The target is the Olee1-like protein of Betula pendula.

Target sequence: ESRFFVEGKVYCDNCRTQFVTKLSTYMKGAKVSLECRNREGGTLIYSSDSETDKSGTYRIPVDGDHEEEICEIALKKSSDPDCSEVSKDPFLKKSARISLTKNNGISTPVRLANPLGFMKKKPLPECAKALRELGMNPDDVIQ

Starting antibody Fv, with heavy (HC) and light (LC) chains each numbered sequentially: VH: QVQLVQSGAEVKKPGASVKVSCKAFGYTFTAYSIHWVRQAPGQGLEWVGWIRLENNLKNYAQKFQGRVTMTRDTSISTAYMELSRLRSDDTAVYYCARHENPDNYSDIWGQGTMVTVSS VL: DIQMTQSPSSVSASVGDRVTIACRASESIYNALNWYQQRPGKAPQLLIYAGASLQSGVPSRFSGSGSGTDFTLTINSLQPEDFATYYCQQSDGARFTFGGGTKLEIK

In silico complex, binder last:
């Protein structure tokens, strides 16, 4: 019988870059959901809710093999009202795809999902310097 | 038909600049990012940078900082990469690729543009 | 920047063989790892994304494994069209990195 553990982190995107920077902070108490849907109609087949711990980490035990499904971790609720915005763009990082099958060559039951972030309403003042250190133009972010 | 079509081959002298275009067909241009990747003859793939077409956010690989500029014209669904102060080791095929942002992968690639830098 | 070490740099194999290609990241990239196939003279094509998710239209003989720092691409029962160069790519964060590539040659 297949049993998996999905782990990942939720962060506050303090610079509104939609990826982790040195100014990102991991969020305790953020709510996420694992959702597996069939490929044909997108019908929800499996769902499990979770909440991040003190380190911003969630861990979701998952029963069964979900090879024929599309499984994603989705953000549900921020624990910080000042950092609760999610992108409305359907193609920007709002959910993390995860493979939950023994038939993909992964030997361990632990499956790491990409970090997911809620966006800060306004970028921190320190973001300009952090973005320049990454070689980016801070003015691109303030749009 | 979803595709990316790039401008034709270029021959340049050292010190010059080149601007490669990448026109998108068959999908909503601004819903994706464009990544630029190059490949010198007989060598592997090298990431140059990305541009998010919705909001114009960009990032470049460190070795290209100060020499590369990525832009787009959303009215004609076209992305551009300009590389300045060309050197002979910039000789490569330059690819544009449509990048899926939720899971960060490049699913549609242009045919490539050969840029030759020789004296 | 995150460095990607891909091995082997080349492998010789026969039609019908099983081949495994490894890719290691210098730090955890979770499952932000893609695999591309490049046939001679052609643009790269996506095979696998998010560590193990198979791109639409890619034959099921291709599979990906791993998370964190160690990843593999496995090709079961090689076909003639599979002789190509394979690249891994990390896509975690602001800057992306390709592995050095693995050339798969007919024995």
């Amino acid at each position: 019988e297949s049993r998996f553990f999905v782990e990942g982190k939720v962060y506050c995107d303090n610079c509104r870059t939609q990826f982790v920077t040195k100014l990102s902070t991991y969020m305790k108490g953020a709510k996420v959901s694992l959702e597996c849907r069939n490929r044909e109609g997108g019908t929800l087949i499996y769902s499990s809710d979770s909440e991040t711990d003190k380190s911003g980490t969630y861990r979701i035990p998952v029963d069964g093999d979900h090879e024929e499904e599309i499984c994603e971790i989705a953000l549900k609720k921020s624990s910080d009202p000042d950092c609760s915005e999610v992108s409305k763009d359907p193609f920007l990082k709002k959910s993390a795809r995860i493979s939950l099958t023994k038939n993909n060559g992964i030997s361990t039951p632990v499956r790491l999902a990409n970090p997911l972030g809620f966006m800060k309403k306004k970028p921190l003042p320190e973001c300009a310097k952090a973005l320049r250190e990454l070689g980016m133009n801070p003015d691109d972010v303030i749009q | 038909q979803v595709q990316l079509v790039q401008s034709g081959a270029e021959v340049k002298k050292p010190g010059a600049s080149v601007k490669v275009s990448c026109k998108a067909f068959g999908y909503t241009f601004t819903a994706y990012s464009i990544h630029w990747v190059r490949q010198a003859p007989g060598q592997g793939l090298e990431w140059v940078g990305w541009i998010r077409l919705e909001n114009n956010l960009k990032n470049y690989a460190q070795k290209f900082q100060g020499r590369v500029t990525m832009t787009r014209d959303t009215s004609i669904s076209t992305a551009y990469m300009e590389l300045s102060r060309l050197r002979s080791d910039d000789t490569a095929v330059y690819y544009c690729a449509r990048h899926e942002n939720p899971d960060n992968y490049s699913d549609i690639w242009g045919q490539g543009t050969m840029v030759t830098v020789s004296s | 920047d995150i460095q990607m070490t891909q091995s082997p740099s080349s492998v010789s194999a026969s039609v019908g063989d099983r081949v495994t290609i490894a890719c290691r990241a210098s730090e955890s990239i979770y499952n932000a790892l893609n695999w591309y196939q490049q046939r001679p003279g052609k643009a790269p094509q996506l095979l696998i994304y998010a560590g193990a998710s198979l791109q639409s239209g890619v034959p099921s003989r291709f599979s990906g494994s791993g998370s964190g720092t160690d990843f593999t691409l496995t090709i079961n029962s090689l076909q003639p069209e599979d002789f190509a160069t394979y690249y891994c790519q990390q896509s975690d964060g602001a800057r992306f990195t390709f592995g050095g590539g693995t050339k798969l040659e007919i024995k």

All structures and binding effects here are computed predictions, and none has been tested by experiment.

Problem: What does N to H at HC position 56, in CDR-H2, do to binding?

Solution: Predicted affinity is probably lower, so the starting design stays. Histidine hydrogen-bonds to target D140, which asparagine only grazes, but the pose shifts and contacts with target F91, P115 and G135 are lost.

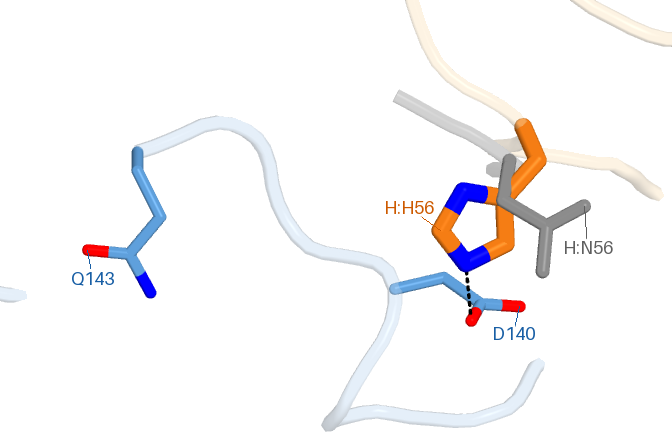
N to H at HC position 56, with the old side chain gray, the new one orange, and target D140 and Q143 blue. The close-ups each come from a single predicted structure, whose polar contacts are dashed; the description keeps to bonds found in a majority of the models.

Problem: How do L to Y at HC position 57 and K to Y at HC position 58 affect CDR-H2's binding?

Solution: They are predicted to weaken it greatly and are dropped. HC Y57 keeps leucine's contact with target M136 and bonds to the backbone of C15 and R16. HC Y58 bonds to target N137, where lysine had little contact. These added interactions do not explain the decline.

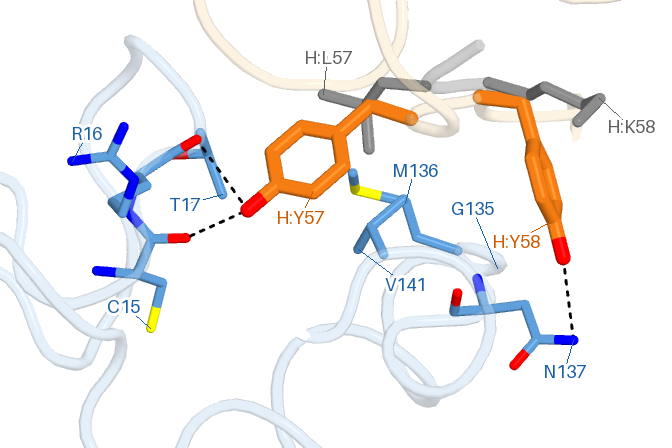
Tyrosine replacements at HC positions 57 and 58, near target R16, M136 and N137.

Problem: What follows from N to H at HC position 56, K to N at HC position 58, and A to L at LC position 52 in CDR-L2?

Solution: This variant is predicted to impair binding and is set aside. LC L52 rests against target S99, N104 and I106, HC H56 bonds to target D140, and HC position 58 stays peripheral. Bonds to the target backbone at R97 and G135 disappear, but no single replacement can be blamed.

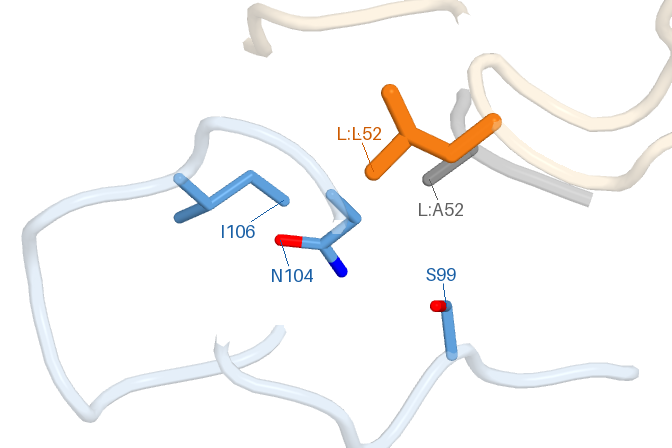
A to L at LC position 52, near target S99, N104 and I106.

Problem: What about E to W at HC position 100 and P to Q at HC position 102, in CDR-H3, with Y to S at LC position 30 in CDR-L1?

Solution: Predicted affinity is lower, and the starting design stands. HC W100 newly reaches target F91, and HC Q102 bonds to the target backbone at K93 and S95. However, the small serine gives up tyrosine's packing against target P115, which may offset those gains.

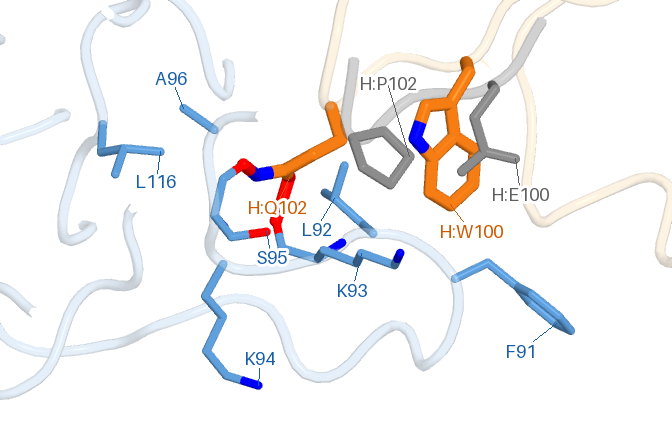
E to W at HC position 100 and P to Q at HC position 102, near target F91, K93 and S95.

Problem: How does the design fare with Y to I at LC position 30 and R to W at LC position 95, in CDR-L3?

Solution: Predicted binding is about the same, and neither is kept. Isoleucine contacts target L112 instead of P115, while tryptophan trades arginine's bond to the target L134 backbone for packing against that residue.

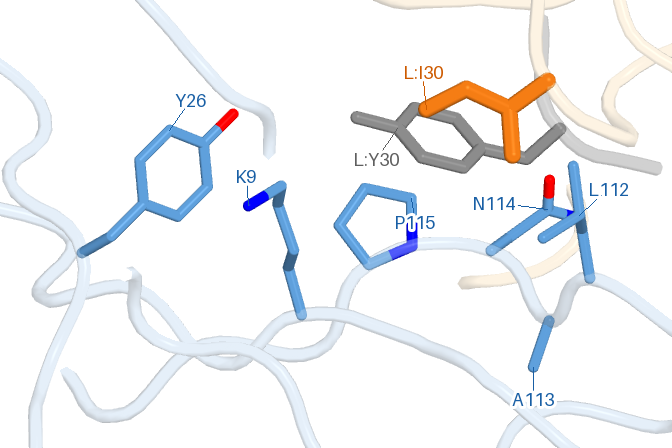
Y to I at LC position 30, near target L112 and P115.

Problem: What does Y to F at LC position 30 do alone?

Solution: It is predicted to be harmless but offers no gain, so tyrosine stays. Both rings lie against target P115, suggesting that the hydroxyl is dispensable.

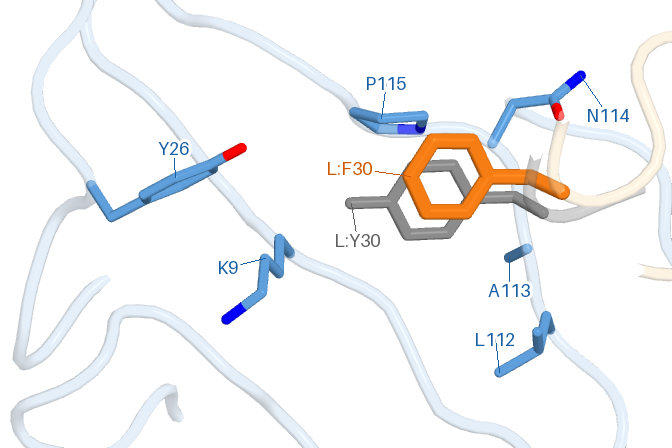
Y to F at LC position 30, near target N114 and P115.

Problem: What is the effect of D to L at HC position 103, in CDR-H3?

Solution: It is predicted to strengthen binding slightly, giving the best design so far. Aspartate touches target R97 and bonds to its backbone, whereas leucine leans on target K93, and CDR-H2 gains backbone bonds to target D140 and I142. Leucine may suit the long hydrocarbon stems of these basic residues.

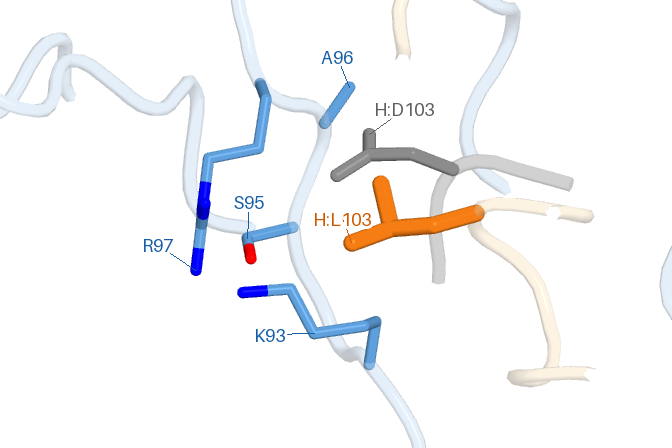
D to L at HC position 103, near target K93 and R97.

Problem: With HC L103 in place, what does K to Y at HC position 58 do?

Solution: The replacement is predicted to be harmful and is dropped. Contact moves from target D140 to N137, while HC W50 leaves target F19 and HC R52 loses its bond to target T17. The ring may disturb how CDR-H2 sits.

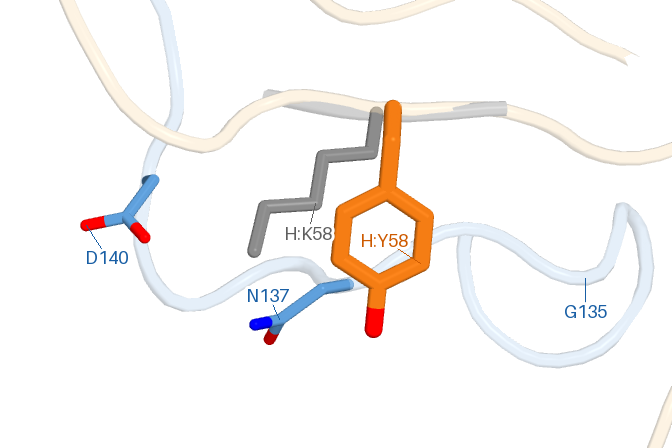
K to Y at HC position 58, near target N137 and D140.

Problem: How does binding respond to E to L at HC position 54, in CDR-H2, with S to Y at LC position 28, in CDR-L1?

Solution: Predicted affinity is lower, so neither is retained. Both original residues have little target contact. Leucine now meets target D89 and L92, and tyrosine meets target L112. A nonpolar group beside charged D89 may be costly, though its effect is not isolated.

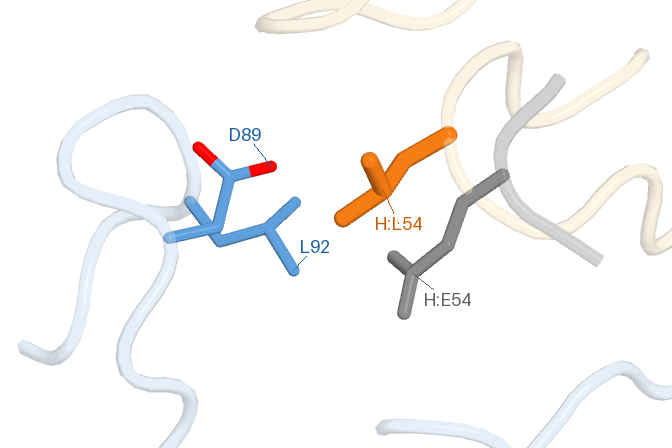
E to L at HC position 54, near target D89 and L92.

Problem: What comes of N to V at LC position 31, in CDR-L1?

Solution: Predicted binding hardly changes, and asparagine stays. Valine cannot make asparagine's side-chain hydrogen bonds, and the link to the target R97 backbone goes. Packing against target L112 in a shifted pose may compensate.

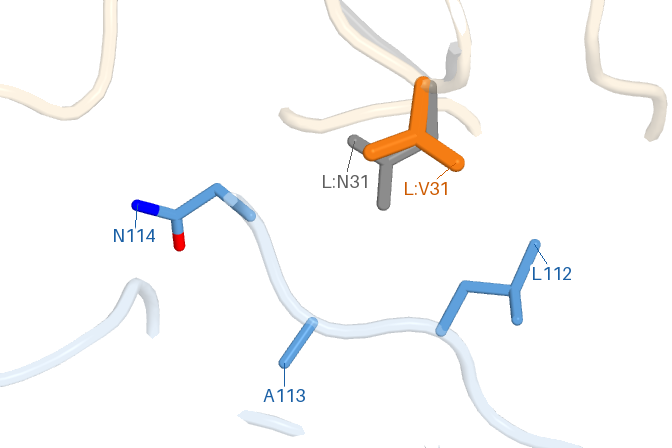
N to V at LC position 31, near target L112, A113 and N114, with the old binder laid onto the new pose.

Problem: What happens with E to K at HC position 54, L to M at HC position 57 and P to A at HC position 102?

Solution: Together they are predicted to improve binding, and all carry forward. Lysine forms a salt bridge with target D89, a charge match glutamate cannot offer. Flexible methionine keeps contact with target M136 and V141 and adds D140. Alanine, which unlike proline has a backbone NH, trades packing on target K93 for K94 and pairs with the S95 backbone. Their individual shares are unknown.

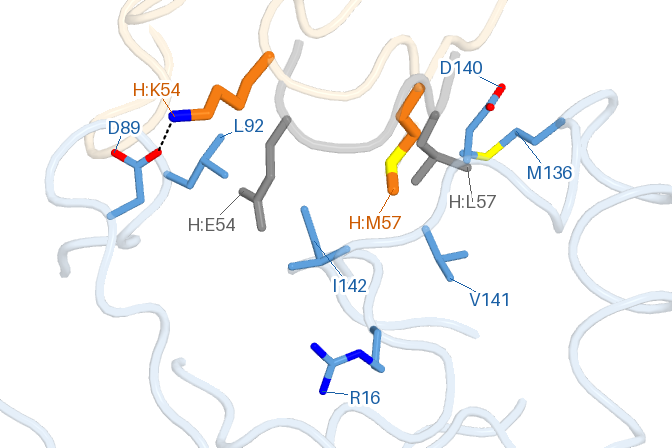
E to K at HC position 54 and L to M at HC position 57, near target D89, M136 and V141.

Problem: What do A to E at HC position 102 and S to N at LC position 53, in CDR-L2, do?

Solution: The pair is predicted to be neutral and is not adopted. Glutamate keeps the backbone bond to target S95 and adds a salt bridge to K93, but repulsion from target E72 may cancel the benefit. Asparagine contacts target R97 more fully than serine.

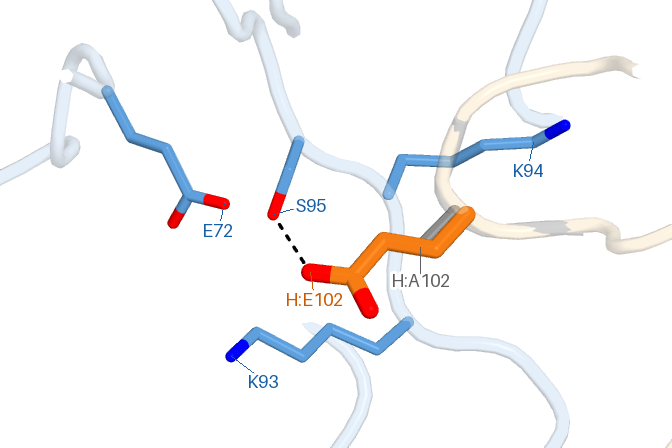
A to E at HC position 102, near target E72, K93 and S95.

Problem: How do N to S at LC position 31 and S to I at LC position 53 fare?

Solution: Predicted affinity is higher, making this the best design so far. LC S31 gives up the bond to target R97 but bonds to the L112 backbone and to N114. LC I53 covers target R97 and I98, where serine only brushed R97. A closer backbone fit and added nonpolar packing may both contribute.

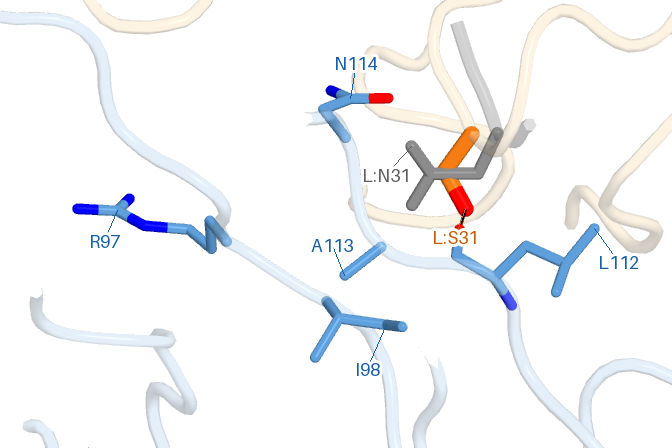
N to S at LC position 31, near target R97, L112 and N114.

Problem: What results from N to W at HC position 59, in CDR-H2?

Solution: Predicted affinity is similar, so asparagine remains. Tryptophan extends contact from target M136 to F19, L131 and L134, but HC W50 loses F19, so one ring may simply stand in for another.

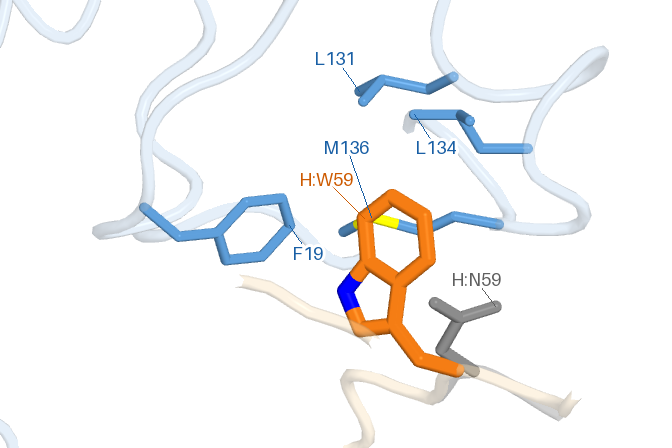
N to W at HC position 59, near target F19, L131, L134 and M136.

Problem: What about N to K at HC position 55 and N to L at HC position 59, in CDR-H2, with Y to I at LC position 30?

Solution: This variant is predicted to leave binding about level and is not kept. Lysine, like asparagine, only skirts target D140. Leucine touches target G135 instead of M136, and isoleucine retains target L112 and P115 but loses N114.

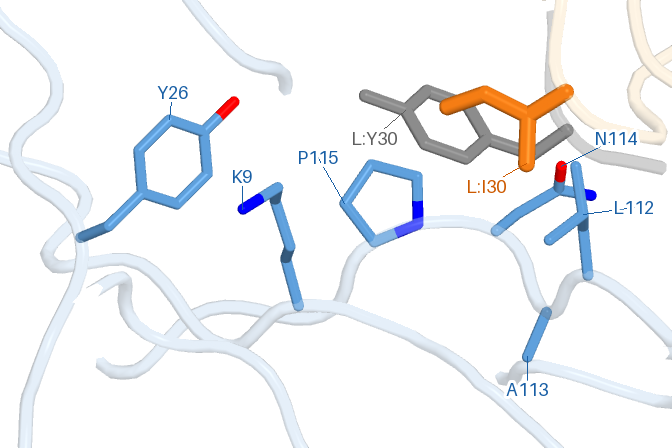
Y to I at LC position 30, near target L112, N114 and P115.

The best design overall carries HC K54, M57, A102 and L103 with LC S31 and I53. Its interface is confidently modeled, and its predicted affinity is far higher than the starting design's.

Final sequence: VH: QVQLVQSGAEVKKPGASVKVSCKAFGYTFTAYSIHWVRQAPGQGLEWVGWIRLKNNMKNYAQKFQGRVTMTRDTSISTAYMELSRLRSDDTAVYYCARHENALNYSDIWGQGTMVTVSS VL: DIQMTQSPSSVSASVGDRVTIACRASESIYSALNWYQQRPGKAPQLLIYAGAILQSGVPSRFSGSGSGTDFTLTINSLQPEDFATYYCQQSDGARFTFGGGTKLEIK

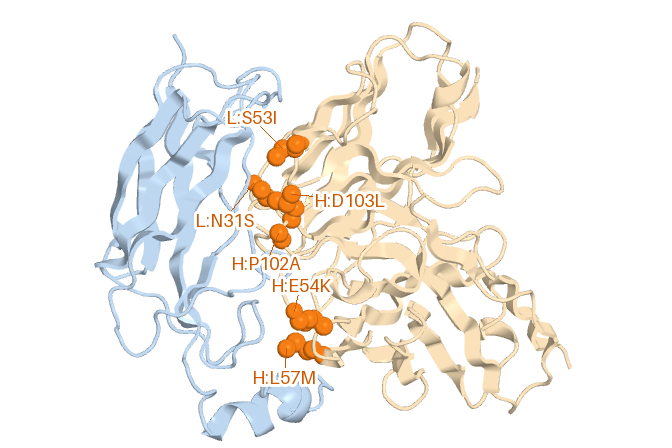
The final complex, with the target pale blue, the binder pale orange and the replaced side chains as orange spheres.

Against this target, the predictions favor a positive charge at HC position 54 facing target D89, a flexible nonpolar chain at HC position 57 against target M136 and V141, and a residue at HC position 102 that can pair with the target S95 backbone. They also favor aliphatic chains at HC position 103 and LC position 53 around target R97, and a small polar residue at LC position 31 beside the target L112 strand. Only HC L103 shows its benefit alone; the others are supported as groups.

Around these positions, HC W50 covers target F19, and LC position 30 accepts tyrosine, phenylalanine or isoleucine near target L112 and P115. The predictions argue against tyrosine at HC position 58, probably against histidine at HC position 56, and against adding bulk merely to make more contacts.